The target is an Ecp2 effector protein domain-containing protein from Sordaria.

Target sequence: MRVSTLMTVVASTIGLANATAIPANTTLSARDWPVLDATAGDWSVACTKDFDPPADNNHGTAVTMEIYYGINYLRTVPGQPEEHRNVCGRVSCSWKSAIYWCNEEKDHGLRLASYGDIADGAQAIMDKCEDGTDLRGKAVTSSGDGKKWSVVVVKAKC

Starting minibinder: QFSLEKFLRNMTEEELKKLLDYFKEEGNLEIFKLFKKDFNKYNKDPEKQKLVEEAYEKLKKEAAQ

In silico complex, binder last:
């Protein structure tokens, strides 16, 4: 005897909201944030110590060549970066040199289209802030729908 | 605006030695090998190429023990 047979008609929550009212994935996970529309606009770049470094409190400069290779690495990483409100994540670290991205929104999470978007921010920092073997900076941007996020290049312990 | 070619072509001997010290301290042969390839591609100064080669070979020997 199949118990599921007796409940199939009722378990059809079929006609309930699942198929008609709510897309299956909109309310099921806090990590299912929609991908930002046009994830980056123009970059506003600062090359000095006028920002707080993420995490490890390191205020030193990164090594230019390590960041160059870190940028190349980020362009190969699959997936869509996610970060909680007002939190930074480290996405590349090689000896003394790190790339972070930060969700600058105070009240909700963000999901970027790709790690390549973070690499673009790091590239903007390199374009403006490279000083021989040394590199340090922050690049801030807004998405097409006005969500603010940033990339940070600094010295860090890996 | 950053160009790897211009950066490596215009690198001074002082800057190069500083960068080689970073790679030596790191001890990562794979990154150092990648740097040597890129450097030799864009900087044709034989004295600078020799500095890179000698630093890489020294690290490689130390890793082999």
């Amino acid at each position: 005897m199949r118990v599921s047979t007796l409940m199939t008609v009722v378990a059809s929550t079929i006609g309930l909201a699942n198929a008609t009212a709510i897309p299956a994935n909109t309310t099921l996970s806090a990590r299912d944030w929609p991908v930002l529309d046009a994830t980056a606009g123009d970059w506003s770049v600062a090359c000095t110590k006028d920002f707080d470094p993420p995490a490890d409190n390191n205020h030193g400069t990164a090594v230019t060549m390590e960041i160059y290779y870190g940028i190349n690495y980020l362009r190969t990483v699959p997936g869509q970066p996610e970060e909680h409100r007002n939190v930074c994540g480290r996405v590349s670290c090689s000896w003394k040199s790190a790339i972070y991205w930060c969700n600058e929104e105070k009240d909700h999470g963000l999901r970027l289209a790709s790690y390549g978007d973070i690499a673009d921010g790091a590239q903007a920092i390199m374009d403006k802030c490279e000083d021989g073997t040394d590199l340090r900076g922050k690049a801030v941007t807004s998405s097409g729908d006005g969500k603010k996020w940033s990339v940070v290049v600094v010295k860090a312990k890996c | 605006q950053f160009s790897l070619e211009k950066f490596l072509r215009n690198m001074t001997e002082e800057e190069l030695k500083k960068l080689l010290d970073y790679f030596k301290e790191e001890g990562n042969l794979e990154i150092f090998k990648l740097f040597k390839k890129d450097f030799n591609k864009y900087n044709k100064d034989p004295e600078k190429q020799k500095l890179v080669e000698e630093a890489y070979e020294k690290l490689k020997k130390e890793a082999a023990q």

All structures and effects described here were computed, and none was measured in an experiment.

The first step, F7I in the binder's first helix, gave a large predicted loss. Phe7 had rested against the target's Thr64, Met65, Glu130 and Gly132, whereas Ile7 only grazed Met65. The binder shifted, and its Phe2 traded contacts with the target's Met126 and Asp127 for others. A short, branched side chain probably could not span the surface that the ring had covered.

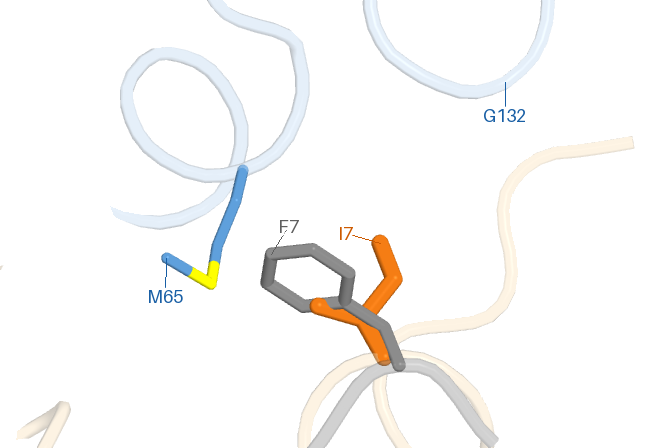
F7I near the target's Met65 and Gly132, with the old binder laid onto the new pose, the old side chain in gray, the new one in orange and target residues in blue. Throughout, dashed lines are the polar contacts of just the one model drawn; the text follows the consensus of the predictions, so the two can differ.

Step 2 combined F7N, K18N, L19Q and Y22V, and the predicted loss was again large. Asn7 kept only a faint touch on the target's Met65, and Gln19 lacked the packing that Leu19 had made there. Position 18 gave up its salt bridge to the target's Asp134, while position 22 moved from Val63 to Trp95 as the binder shifted. Putting polar groups around a greasy methionine was a plausible cost, though no single mutation could be blamed.

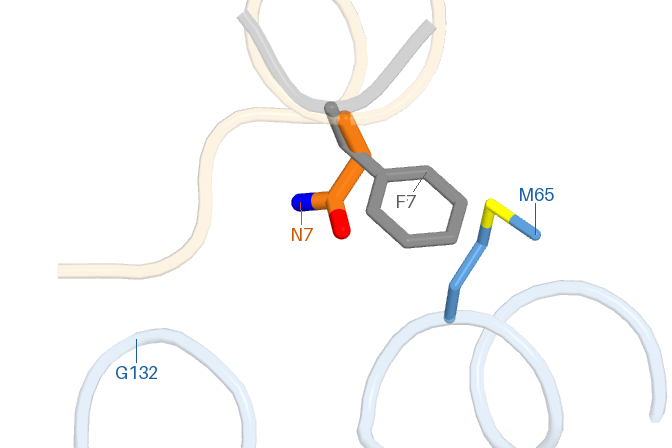
F7N beside the target's Met65 and Gly132, with the old binder laid onto the new pose.

E15Y, L19N, E26R and D38Y came next, producing a large predicted loss. Some changes looked helpful: Tyr15 hydrogen-bonded to the target's Asp131, and Arg26 formed a salt bridge with the target's Glu66, where Glu26 had placed a like charge. However, Asn19 hardly reached Met65, and the binder's third helix lost much of its hold on the target's Tyr69, including the hydrogen bond from Asp38. The missing contacts may have outweighed the new ones.

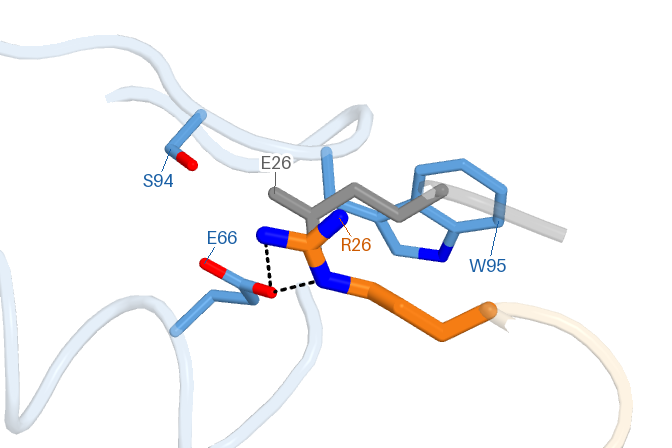
E26R with the target's Glu66, Ser94 and Trp95.

In step 4, E26S and D38E led to a predicted loss. Ser26 removed the negative charge near the target's Glu66 and still touched Trp95, but it lacked the old hydrogen bond to Ser94. Glu38 kept the bond to the target's Tyr69 and added packing. The missing Ser94 bond might have mattered, but the contacts gave no clear explanation.

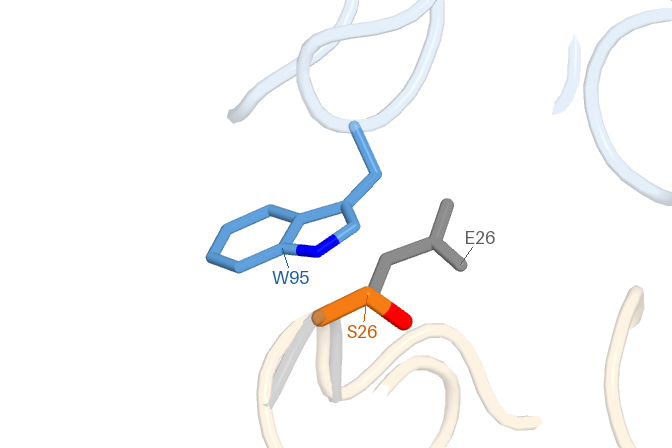
E26S next to the target's Trp95, with the old binder laid onto the new pose.

Pairing K18W with D38Q brought a large predicted loss. Lys18 had made a salt bridge with the target's Asp134, and Asp38 a hydrogen bond with Tyr69. Both mutations removed a charge, and tryptophan added considerable bulk. The variant could not be placed reliably on the target, so its new contacts were unknown.

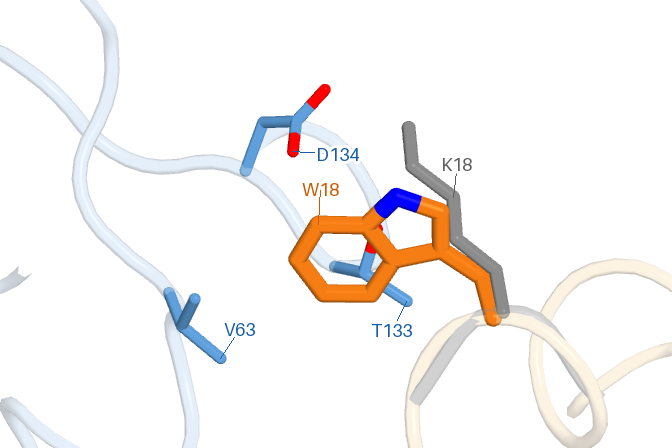
K18W near the target's Val63, Thr133 and Asp134, with the variant laid onto the earlier design's pose.

Step 6 tried F7Y and Y22L, with essentially no predicted change. Tyr7 preserved the packing of Phe7, and its hydroxyl added a hydrogen bond to the backbone of the target's Gly132. Leu22 sat against the target's Val63, as Tyr22 had. Either both mutations were roughly neutral or their effects canceled, and neither was kept.

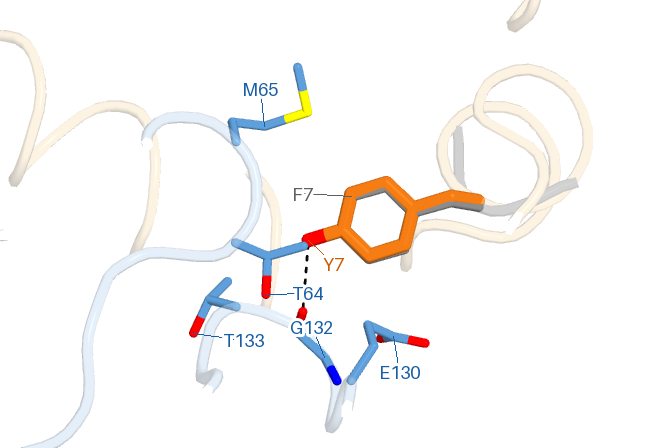
F7Y among the target's Thr64, Met65, Glu130, Gly132 and Thr133.

A large predicted loss followed F7K and E26D in step 7. Both new residues found salt bridges, Lys7 with the target's Glu130 and Asp26 with its Lys96. Yet Lys7 lay against Tyr68 and left the patch formed by Thr64, Met65 and Gly132, while Asp26 no longer reached Ser94 or Trp95. Charge pairs on a protein surface compete with water, and these apparently did not make up for the lost packing.

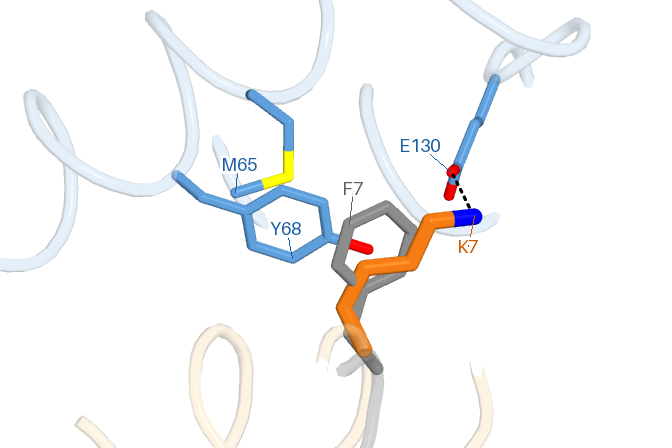
F7K with the target's Met65, Tyr68 and Glu130, the old binder laid onto the new pose.

Step 8 introduced L19I, E25F, L34M and F35W, for a large predicted loss and no dependable model of the complex. The binder's Leu19 and Phe35 had both leaned on the target's Met65, Leu34 on Tyr69, and Glu25 on Trp95 while pairing with Lys96. All the replacements were hydrophobic, so greasiness alone was evidently not enough. Altered shapes around Met65 were one possible cause.

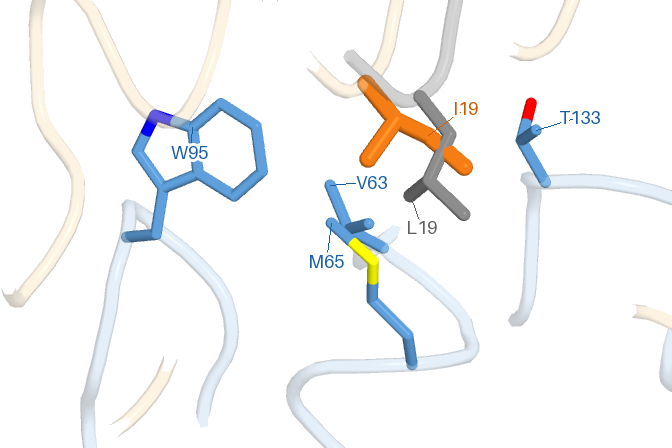
L19I near the target's Val63, Met65, Trp95 and Thr133.

With F7L and K18N, step 9 registered a predicted loss. Leu7 held on to the target's Thr64, Met65 and Gly132 but fell short of Glu130, and Asn18 made no lasting contact in place of the salt bridge to Asp134. Either could have been responsible. Leucine preserved more of the original packing than isoleucine had, but only the aromatic side chains had covered the whole patch.

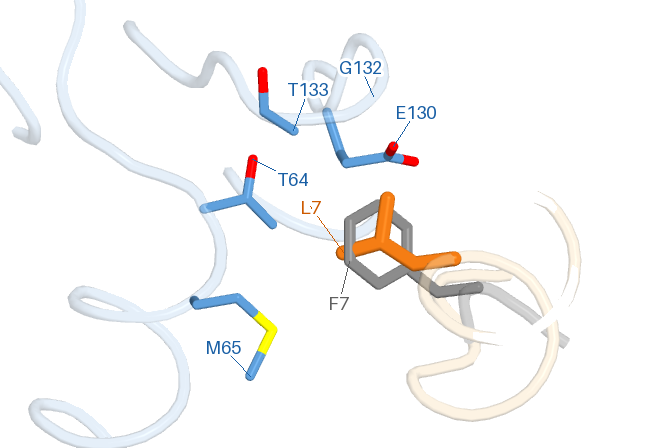
F7L with the target's Thr64, Met65, Glu130, Gly132 and Thr133.

Step 10 made the single mutation E15D and delivered a predicted gain. Glu15, in the binder's second helix, had only brushed the target's loop at Gly132 and Thr133, whereas Asp15 packed against Thr133. The charge was unchanged, which suggested that the shorter side chain fitted this loop more snugly. This variant became the best design so far.

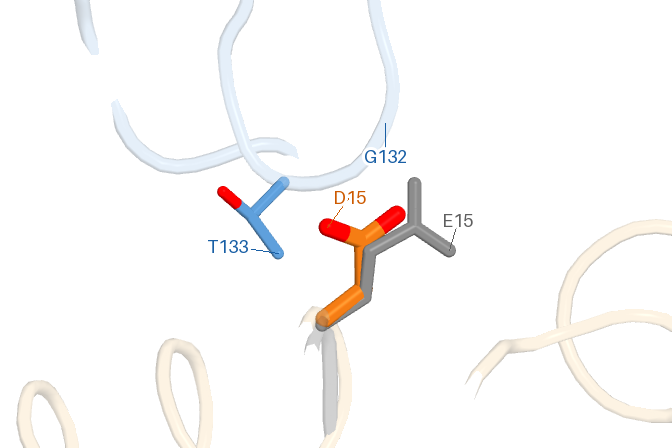
E15D beside the target's Gly132 and Thr133.

On that background, F2W and E26Q yielded a predicted gain in step 11. Trp2 retained the packing of Phe2 on the target's Thr64, Tyr68, Met126 and Glu130 and extended it to Asp127. It also added a hydrogen bond to Glu130 and one from its backbone to Gln123. Gln26 stayed on the target's Trp95 and gave up the Ser94 bond, but its neutral amide hydrogen-bonded to Glu66, which the old carboxylate would have repelled.

Both the larger ring and the relieved repulsion were plausible contributors, and both mutations were carried forward.

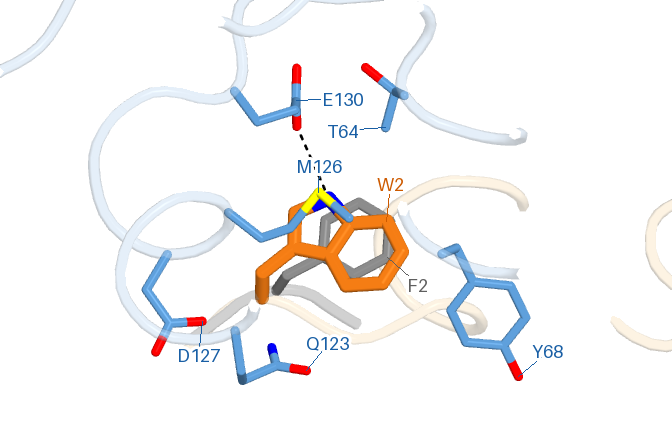
F2W with the target's Thr64, Tyr68, Gln123, Met126, Asp127 and Glu130.

A63K, in step 12, left the prediction about where it was. This position in the binder's fourth helix made no sustained contact with the target as either alanine or lysine, so a neutral result made sense. The mutation was dropped.

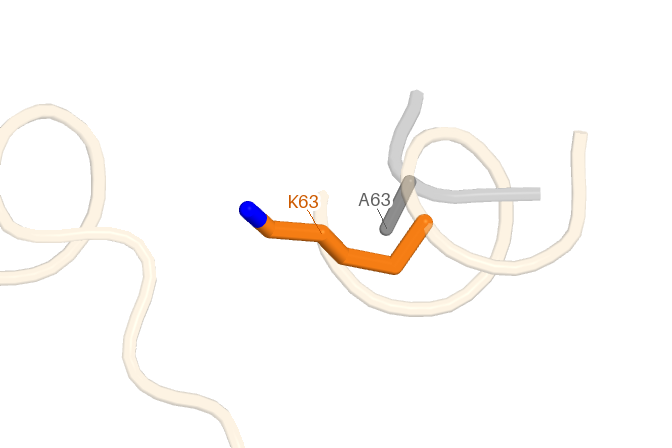
A63K, with no target residue close enough to be drawn.

Step 13 brought together F7Y, M11I, Q26R and N28D, and the result was a predicted gain. Tyr7 again added a hydrogen bond to the backbone of the target's Gly132 without sacrificing packing. Arg26 turned the hydrogen bond with the target's Glu66 into a salt bridge, restored the bond to Ser94 and remained on Trp95. The binder's loop positions 11 and 28 stayed out of steady contact before and after.

Arginine suited this spot chemically, with a long stem to lie on a ring and a positive tip to meet an acid. Still, Tyr7 and Arg26 had each appeared earlier in combinations that brought no gain, so the credit could not be divided. All four mutations entered the best design so far.

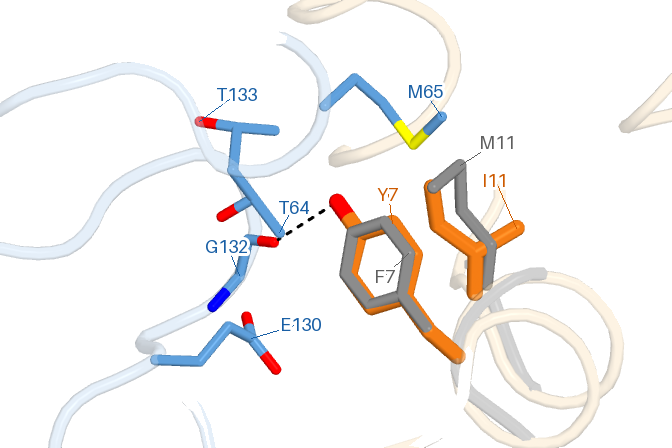
F7Y and M11I with the target's Thr64, Met65, Glu130, Gly132 and Thr133.

Q1H, R26N, L34M and F35Y together caused a predicted loss in step 14. His1 gained a hydrogen bond to the target's Asp127, Met34 stayed on Tyr69, and Tyr35 kept the Met65 contact while its backbone bonded to Tyr69. Asn26, however, offered only a hydrogen bond to the target's Glu66 and none to Ser94. The binder's Tyr22, which by then also packed against and bonded to Glu66, lost that hold. The weakened network around Glu66 was a likely contributor.

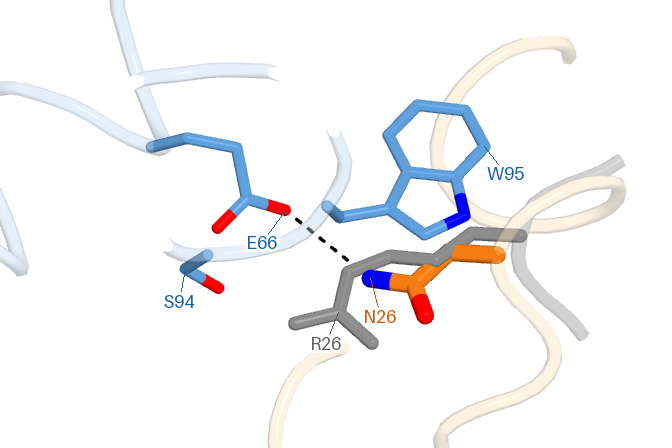
R26N with the target's Glu66, Ser94 and Trp95.

Step 15, Q1V with D15N, made no appreciable predicted difference and was not adopted. Val1 just skimmed the target's Asp127, like Gln1 before it, and Asn15 packed on Gly132 and Thr133 as Asp15 did in the best design so far. This supported the idea that size mattered more than charge at position 15.

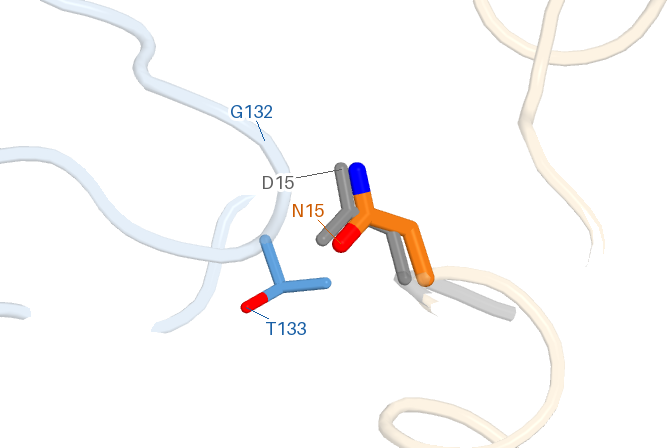
D15N beside the target's Gly132 and Thr133.

R26I was tested alone in step 16 and came out as a predicted loss. Ile26 still packed on the target's Trp95, but it could form neither the salt bridge to Glu66 nor the hydrogen bond to Ser94, and the binder shifted. With nothing else mutated, this was the clearest sign that arginine contributed more than hydrophobic contact.

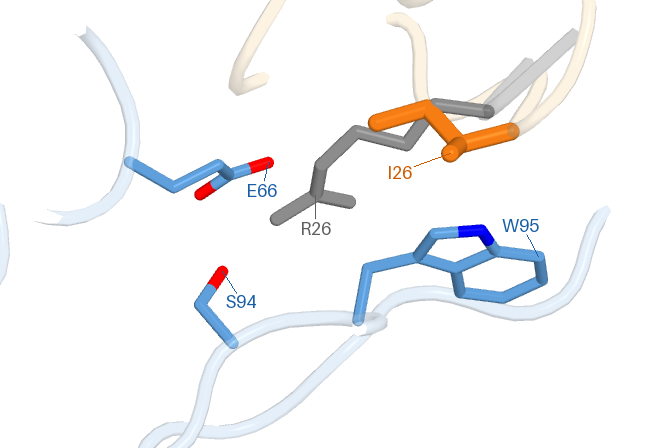
R26I with the target's Glu66, Ser94 and Trp95, the old binder laid onto the new pose.

For L4Y and R26L, in step 17, the predicted loss was large, and no trustworthy binding pose emerged. Leu4, in the binder's first helix, had nestled against the target's Met65 and Tyr68, where a tyrosine may have been too bulky or too polar. Leu26, like isoleucine, had no way to replace the polar bonds of Arg26. The two effects could not be separated.

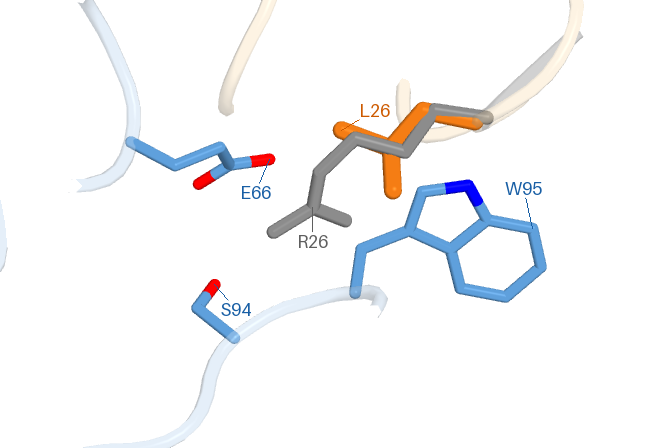
R26L near the target's Glu66, Ser94 and Trp95, with the variant laid onto the earlier design's pose.

Step 18 paired L4F with L19M and incurred a predicted loss. Phe4 kept the contacts with the target's Met65 and Tyr68, and Met19 kept Met65 while also reaching Thr133. Their neighbors fared less well: the binder's Tyr7 came off Met65, Asp15 off Thr133 and Leu34 off Tyr69. The bulkier ring or the longer chain may have crowded an already close fit.

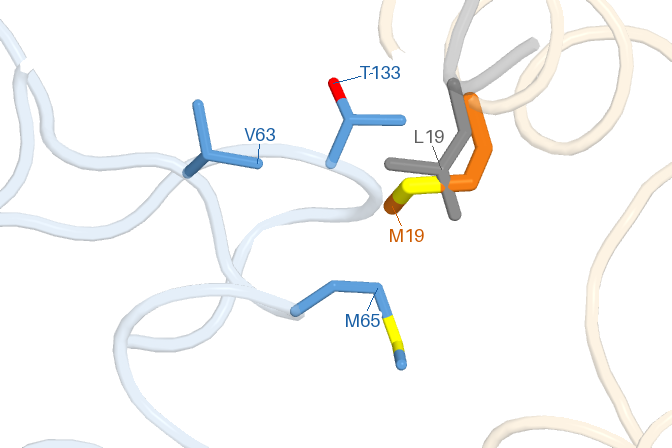
L19M with the target's Val63, Met65 and Thr133.

L4R on its own, in step 19, resulted in a large predicted loss. Leu4 had supplied a compact, nonpolar contact with the target's Met65 and Tyr68, but with arginine the binder had no reliable placement. A long, charged side chain was probably hard to accommodate on that hydrophobic surface.

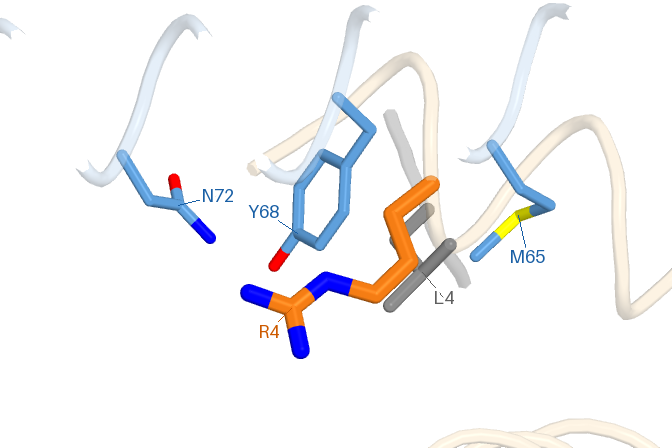
L4R near the target's Met65, Tyr68 and Asn72, with the variant laid onto the earlier design's pose.

The best design overall was the one from step 13, carrying F2W, F7Y, M11I, E15D, E26R and N28D. It showed a large predicted gain over the start, and its interface was modeled with confidence.

Final sequence: QWSLEKYLRNITEEDLKKLLDYFKERGDLEIFKLFKKDFNKYNKDPEKQKLVEEAYEKLKKEAAQ

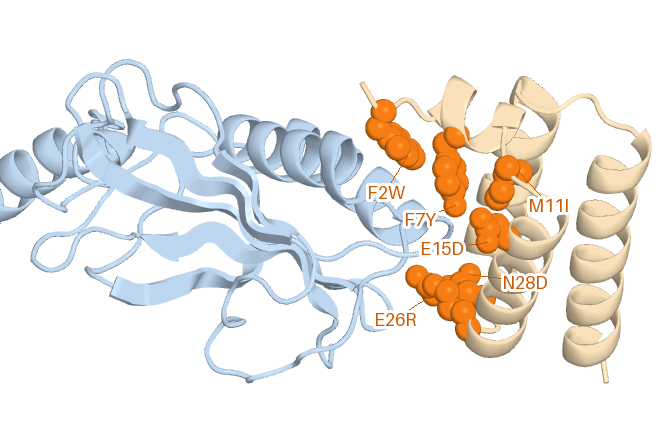
The whole final complex, with the target in pale blue, the binder in pale orange and the side chains that differ from the start as orange spheres.

For this target, the predictions favored a close hydrophobic fit around Met65, supplied by the binder's Leu4, Tyr7, Leu19 and Phe35. Position 7 did best with an aromatic ring spanning the target's Thr64, Met65, Glu130 and Gly132, and tyrosine could also bond to the backbone there. Leucine remained the preferred choice at binder positions 4 and 19. At position 2, the favored design used tryptophan to cover the target's Thr64, Tyr68, Met126, Asp127 and Glu130.

Around that core, the predictions favored a short aspartate or asparagine at binder position 15, against the target's Gly132 and Thr133. They also favored arginine at 26, which engaged the target's Glu66, Ser94 and Trp95 together, supported by the binder's Tyr22. The target's Tyr69 was held by hydrophobic packing from the binder's Ile31 and Leu34 and a hydrogen bond from Asp38, although those positions were never tested alone.

The changes to avoid, according to the predictions, were non-aromatic residues at binder position 7, charge or extra bulk at 4, polar residues at 19, and short or purely hydrophobic side chains at 26. Several of these warnings rested on combined mutations, with the most direct evidence coming from F7I, R26I and L4R. Variants that gained a salt bridge while giving up packing on the target's Met65 were predicted to fare much worse.